User: Which surface of the target does this binder cover? The target is the ATP-cone domain of the transcriptional repressor NrdR from Prochlorococcus marinus, and the binder is a 94-residue minibinder.

Target: ISVLKKDGSRELFNKDKLVTGISRACEKTTFSREAIIDFVDSIESQIIQDSNKDIKSSQIGELILKGLRKENEVAYIRYASVYRKFNGVKD

Starting binder: SKKLKKKLKKVEKKYKKLLKSNATKDEIIDVLDELFEIYAEDDDDDEDDDYKYLAKIDKEFKKVTGKPPASSYSIEELLELLRIYIKFYKKILQ

Backbone model:
Amino acid sequence: ISVLKKDGSRELFNKDKLVTGISRACEKTTFSREAIIDFVDSIESQIIQDSNKDIKSSQIGELILKGLRKENEVAYIRYASVYRKFNGVKD
Amino acid sequence: SKKLKKKLKKVEKKYKKLLKSNATKDEIIDVLDELFEIYAEDDDDDEDDDYKYLAKIDKEFKKVTGKPPASSYSIEELLELLRIYIKFYKKILQ
Repeated sequence: ISVLKKDGSRELFNKDKLVTGISRACEKTTFSREAIIDFVDSIESQIIQDSNKDIKSSQIGELILKGLRKENEVAYIRYASVYRKFNGVKD
Repeated sequence: SKKLKKKLKKVEKKYKKLLKSNATKDEIIDVLDELFEIYAEDDDDDEDDDYKYLAKIDKEFKKVTGKPPASSYSIEELLELLRIYIKFYKKILQ
């Protein structure tokens, strides 16, 4: 699965990168490392089901935000505050 | 920039409205989300500063509420968190 980044470059989907990013945002929260890994596994499964070979990094970010809002509102708030800057989501 | 300051003032108006009503968690979180979108328009490459702001938010939140981050917030805690984020975003946009 290839991720199409905002600048037009491509990279392979990296589950560990997502776990790391969410873990940094959720530091000091009750959202455990184990729960984060399980959550990212569920996101990966959704990407495989919904996408062809390419997915935009913005689409991954939106899937994460949508899932976090249901999973852990504190994690959602913290990740959303960072995610908007990293992905440069427009509109 | 003036465009971003205008958006921030709109968020502040919504915050004041929430204080006067029986706001739900979803309503408060929606305003927080609107605030975060303002920040995305000033994107740069300094990722570590974003995480440092989270640490500053945590310190201020603990100072005011006496609590670390948890799995959920009360309505009052969410309103306080929104106030703290607005304060920090004002600094960034100056």

Model: It covers a mostly helical face, where the target's hydrophobic Ile77, Ala80 and Val82 lie among basic residues, including Arg24, Arg69, Arg78, Arg84 and Lys85. The binder meets it mainly with its second and third helices. All structures and binding effects here are computed, and none are measured.

User: What does Y39V/D50I do? The binder's Tyr39 in helix 2 hydrogen-bonds to target Lys85, and Asp50 in helix 3 forms a salt bridge with it.

Model: Predicted affinity is essentially unchanged. Val39 makes a backbone hydrogen bond to Lys85, while Ile50 lies against target Val82, Lys85 and Phe86. The binder's Asp45 picks up a salt bridge to Lys85, possibly compensating for the lost one.

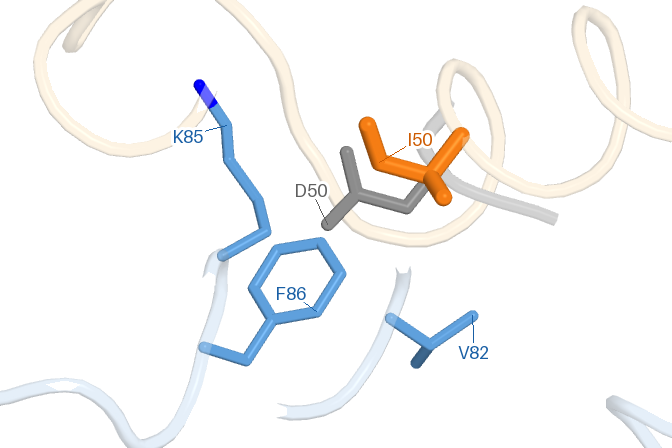
D50I beside target Val82, Lys85 and Phe86, with the old side chain gray, the new one orange and target residues blue. Here and below, any dashes link polar atoms that lie close in one sampled model; the text counts only contacts that most of the models share.

User: And D43E/A55D? Neither the binder's loop residue Asp43 nor Ala55 in helix 3 has a lasting contact.

Model: The calculation rates it level with the parent sequence. Glu43 stays unengaged, and Asp55 forms a salt bridge with target Lys28. An exposed ion pair may gain little over contact with water.

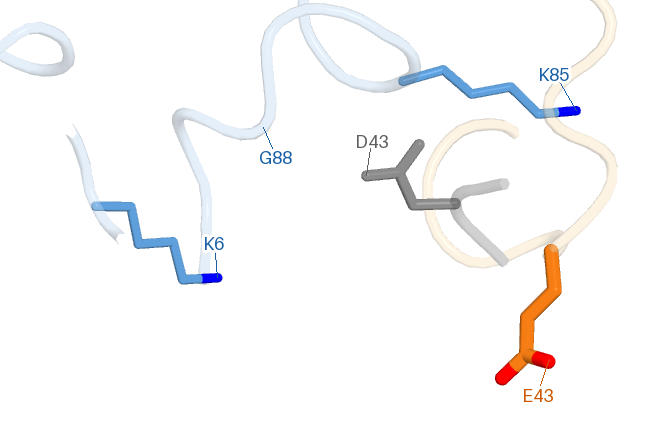
D43E with target Lys6, Lys85 and Gly88.

User: In A40L/Y85E, the binder's Ala40 starts against target Arg84, and its Tyr85, in helix 4, against target Ser81. What follows?

Model: Binding is predicted to stay about the same. Leu40 rests on target Lys85, and Glu85 leaves the interface, suggesting that the tyrosine's contact is dispensable here.

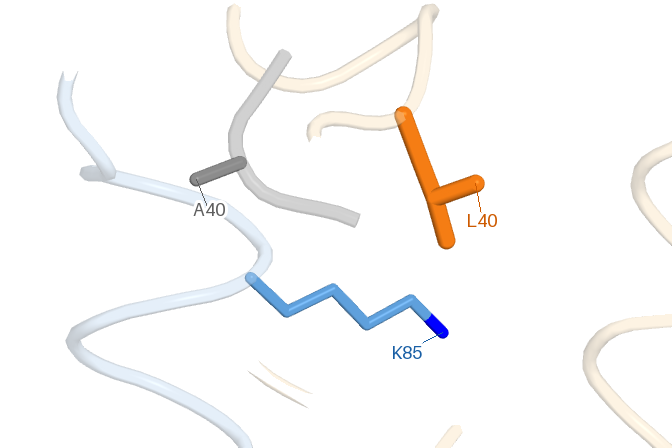
A40L near target Lys85, with the old binder laid onto the new pose.

User: What about D26S/E41K in helix 2? The binder's Asp26 has a salt bridge and a backbone hydrogen bond with target Arg69, and Glu41 pairs with target Lys90.

Model: The calculation shows no real preference. Ser26 only grazes Arg69, while Lys41 lies against target Lys85 and Phe86 and bonds to Lys85 backbone to backbone. Those contacts may offset the lost ion pairs, and the binder still has Asp30 for Arg69.

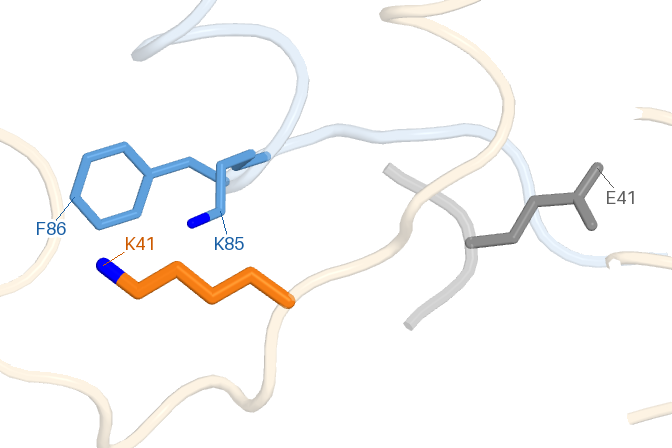
E41K near target Lys85 and Phe86, with the old binder laid onto the new pose.

User: How does L54Q/D58N in helix 3 fare? The binder's Leu54 touches target Ala25, Arg78 and Val82, and Asp58 forms a salt bridge with Arg78.

Model: It is expected to bind about as well as the parent sequence. Gln54 hydrogen-bonds to target Ser81 and the Arg78 backbone, and both new residues lean on Arg78. Polar contacts apparently can substitute here.

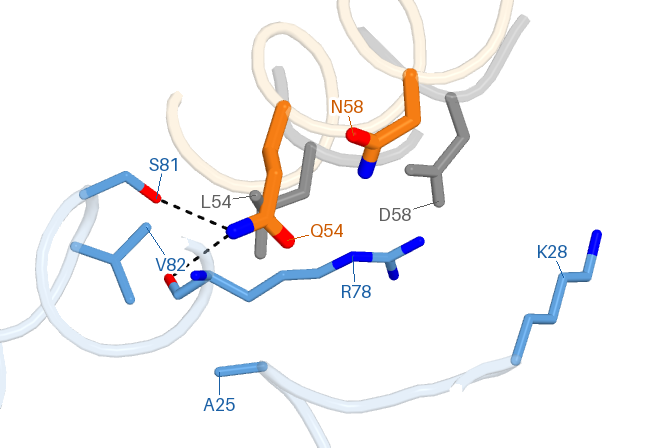
L54Q/D58N with target Ala25, Lys28, Arg78, Ser81 and Val82.

User: What happens with L32D/S71I? The binder's Leu32 in helix 2 sits against target Ile77, and Ser71, in a loop, makes a backbone hydrogen bond to target Thr30.

Model: This variant is expected to be a much weaker binder. Its placement is too uncertain to read contacts from. Putting a charge against hydrophobic Ile77 is a plausible cause, but a bulky, branched Ile71 could also disturb the loop.

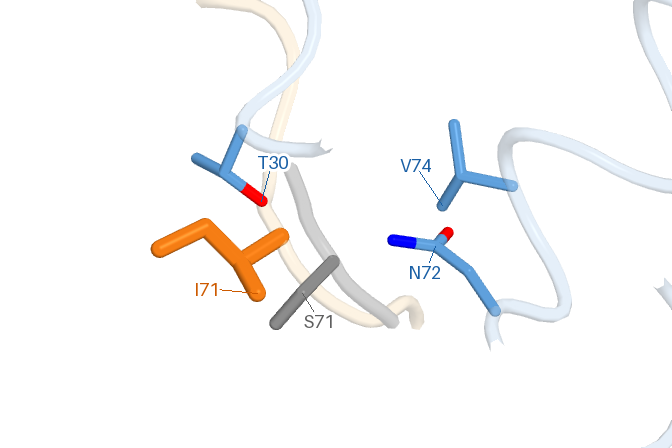
S71I near target Thr30, Asn72 and Val74, with the variant laid onto the earlier design's pose.

User: And S71G/S72E? The binder's Ser71 has that bond to Thr30, and Ser72 touches target Glu73.

Model: Predicted affinity hardly moves. Both new residues merely brush the target around Glu73 and Val74, so neither serine's contact seems essential.

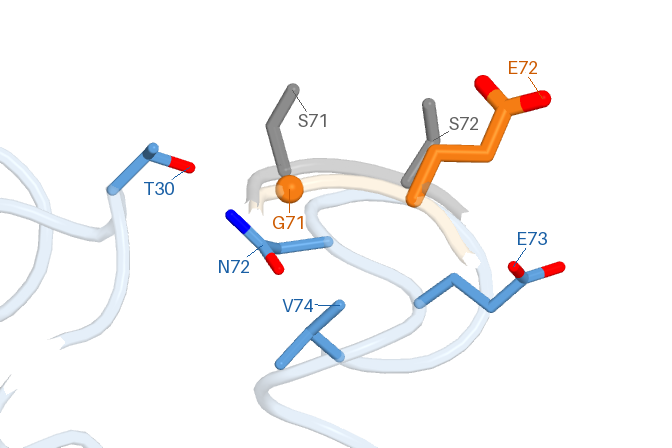
S71G/S72E with target Thr30, Asn72, Glu73 and Val74.

User: What does Y39M/P69K do? The binder's Tyr39 bonds to and rests on target Lys85, and its loop residue Pro69 touches target Thr29.

Model: It is neither favored nor disfavored by the calculation. Met39 skims target Ser81 and Lys85, and Lys69 lies along target Lys28 and Thr29. The binder's Ala70 gains backbone hydrogen bonds while Ser71 loses its own, which looks like an even trade.

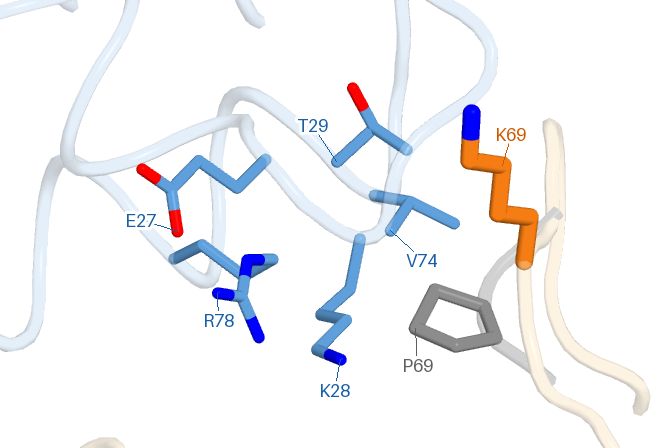
P69K with target Glu27, Lys28, Thr29, Val74 and Arg78.

User: How about Y39M/Y51I? The binder's Tyr39 holds target Lys85, while Tyr51 in helix 3 touches target Arg24, Ala25 and Val82 and hydrogen-bonds to the backbone of target Gly21.

Model: This pair is predicted to boost binding, and it becomes the parent sequence. Met39 has no persistent contact, and Ile51 keeps only Arg24 and Val82. The binder's Glu47 gains a hydrogen bond to target Tyr83, and Ala40 shifts from target Arg84 to Lys85. The benefit may come from this resettling, since the mutated positions themselves lose contacts. Neither mutation can be credited alone.

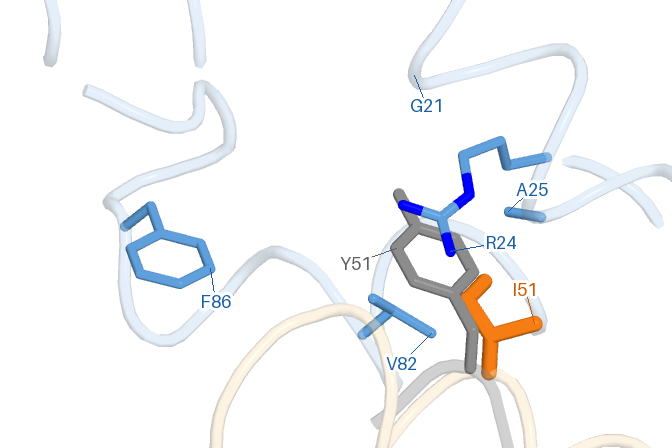
Y51I with target Gly21, Arg24, Ala25, Val82 and Phe86.

User: What comes of D50M/I51Y? The binder's Asp50 now touches target Val82 and pairs with Lys85, and Ile51 touches target Arg24 and Val82.

Model: Predicted affinity increases, and this variant takes over as the parent sequence. Met50 lies across target Val82, Lys85 and Phe86. The restored Tyr51 hydrogen-bonds to target Tyr83 and the backbones of Gly21 and Ala25, with its ring against Arg24, Ala25, Val82 and Tyr83. Flexible methionine plausibly suits the nonpolar patch, which includes the lysine's carbon chain. Yet Ile50 reached the same residues in Y39V/D50I with no predicted gain, so the combination may matter.

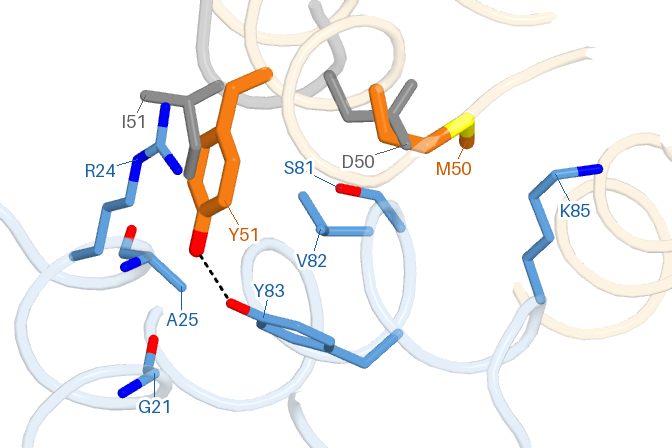
D50M/I51Y with target Gly21, Arg24, Ala25, Ser81, Val82, Tyr83 and Lys85.

User: What about E37Q/Y53I? The binder's Glu37 in helix 2 forms a salt bridge with target Arg84, and Tyr53 in helix 3 makes no regular contact.

Model: It is strongly disfavored by the calculation. Gln37 still touches Arg84 but cannot form an ion pair, and Ile53 stays off the target. The binder's Tyr51 also loses its bond to Gly21 and its ring contact with Tyr83. The lost charge may contribute, or replacing Tyr53 may unsettle helix 3.

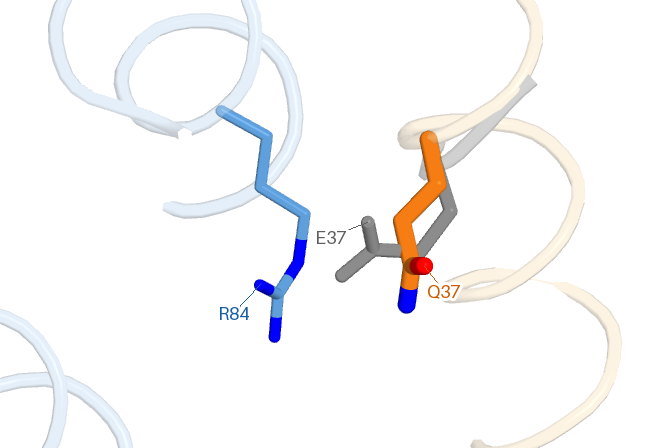
E37Q beside target Arg84.

User: And D49T/A70P? The binder's Asp49 in helix 3 has no lasting contact, and Ala70 in the loop lightly touches target Thr29 and Val74.

Model: No appreciable change in binding is predicted. Thr49 remains unengaged and Pro70 just brushes target Thr30 and Val74, consistent with both positions being peripheral.

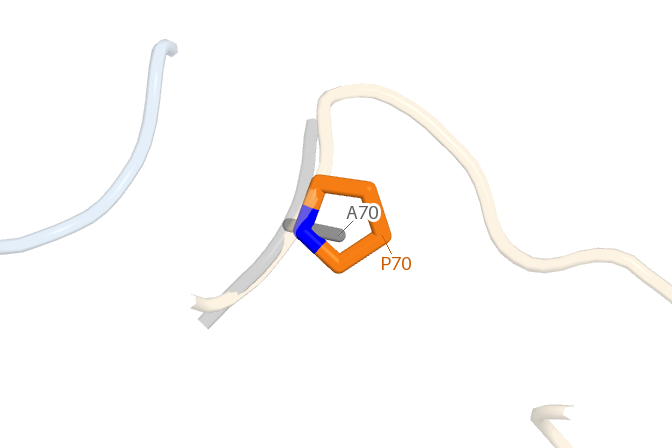
A70P, with no target residue close enough to be drawn.

User: What does P69K/A70P give? In this parent sequence, the binder's Pro69 rests on target Arg78, and Ala70 grazes Thr29 and Val74.

Model: Predicted affinity decreases sharply. Lys69 touches target Lys28 in place of Arg78, Pro70 makes only glancing contact, and the binder's Glu47 loses target Tyr83. Each mutation appeared in a neutral variant, though P69K did so on an earlier parent sequence. Moving the proline along by one position may reshape the loop, or Pro69 may matter more in this pose.

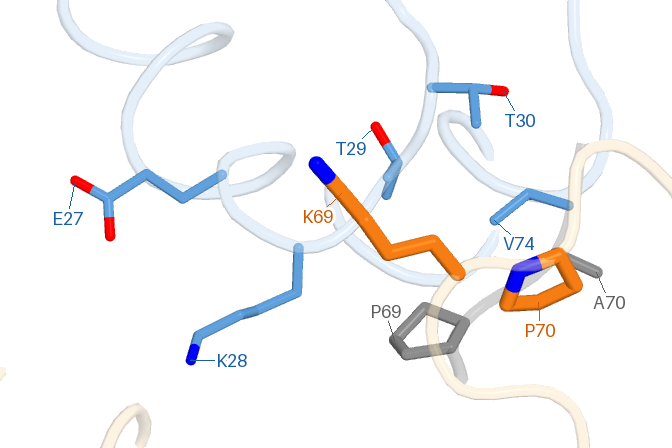
P69K/A70P near target Glu27, Lys28, Thr29, Thr30 and Val74, with the old binder laid onto the new pose.

User: How does E37Q/V64E do? The binder's Glu37 pairs with target Arg84, and Val64 in helix 3 has no regular target contact.

Model: It is predicted to diminish binding greatly. Gln37 touches Arg84 without the salt bridge, and Glu64 stays off the target. The binder's Asp33 loses its salt bridge to target Arg69 and its close contact with Tyr76. A charge at position 64 might disturb the binder's own fold, though the contacts cannot establish that.

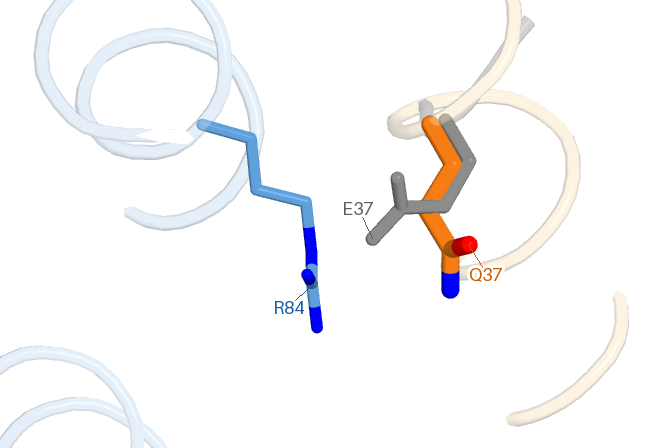
E37Q next to target Arg84.

User: And E37Q/D45H? Besides the same Glu37 salt bridge, this involves the binder's loop residue Asp45, which lies against target Lys85.

Model: The calculation puts it on a par with the parent sequence. Gln37 stays against Arg84, which gains contacts from the binder's Asp33 and Phe36, and His45 makes a backbone hydrogen bond to Lys85. Asp33 suffers the same losses as in E37Q/V64E, so those cannot by themselves explain that drop. Losing the Glu37 charge is not always costly either, which casts suspicion on Y53I and V64E, unless His45 compensates here.

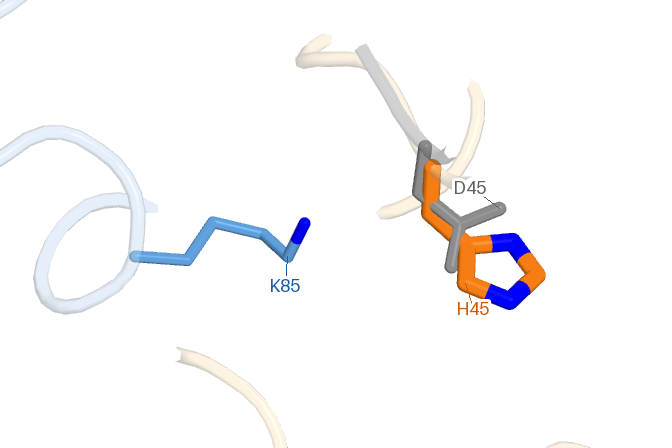
D45H beside target Lys85.

User: What about D45H/A55D? The binder's Asp45 touches target Lys85, and Ala55 has no persistent contact.

Model: Predicted affinity holds steady. His45 again bonds through the backbone to Lys85 and Asp55 pairs with target Lys28, while the binder's Met50 loses target Phe86. Neither mutation shows a clear benefit with either partner tried.

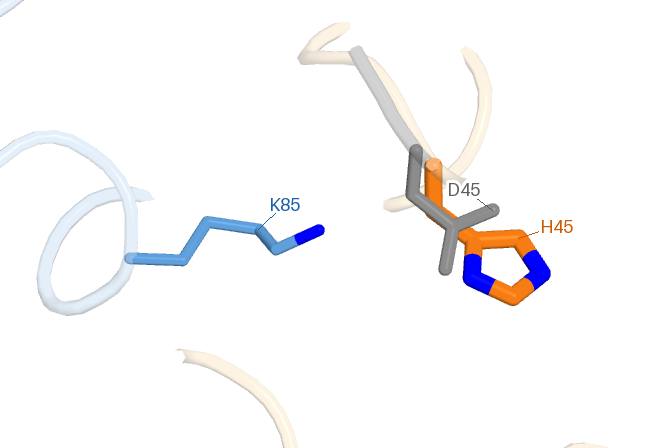
D45H next to target Lys85.

User: Which design comes out best overall?

Model: The one produced by D50M/I51Y. Because position 51 returns to tyrosine, it differs from the start only by Y39M/D50M. It is expected to be a much stronger binder than the starting design, and its interface is modelled with confidence.

Final binder: SKKLKKKLKKVEKKYKKLLKSNATKDEIIDVLDELFEIMAEDDDDDEDDMYKYLAKIDKEFKKVTGKPPASSYSIEELLELLRIYIKFYKKILQ

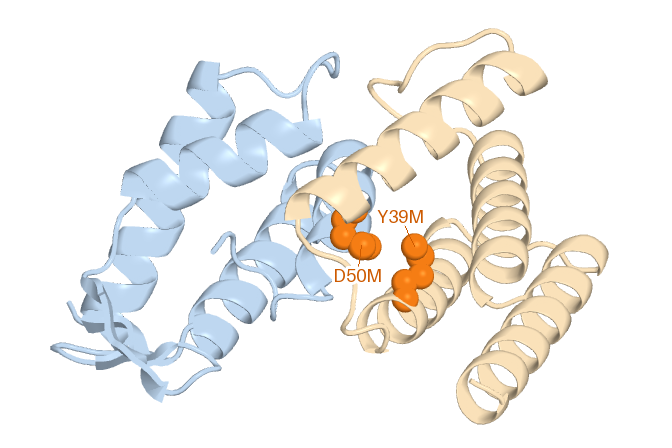
The whole final complex, with the target pale blue, the binder pale orange and the side chains that differ from the start as orange spheres.

User: What does this target want from a binder?

Model: The predictions favor a hydrophobic center with acidic residues around it. The binder's Ile29, Leu32, Phe36 and Tyr73 cover target Ile77, although only Leu32 among them is varied. Its Asp26, Asp30, Asp33, Glu37, Glu47, Asp48 and Asp58 meet the target's arginines. Some of these charges can go without a predicted penalty, and an extra ion pair to target Lys28 brings no evident gain.

Around target Val82, Lys85 and Phe86, the favored arrangement is methionine at binder position 50, together with methionine replacing tyrosine at 39. Beside it, the binder's Tyr51 offers both a ring and hydrogen bonds to the region around target Gly21, Ala25 and Tyr83, though isoleucine is also tolerated there.

The predictions argue against a charge at binder position 32 combined with bulk at 71, and against shifting the loop proline from 69 to 70. They also favor keeping the binder's Tyr53 and Val64, at least when Glu37 is neutralized, even though neither steadily touches the target.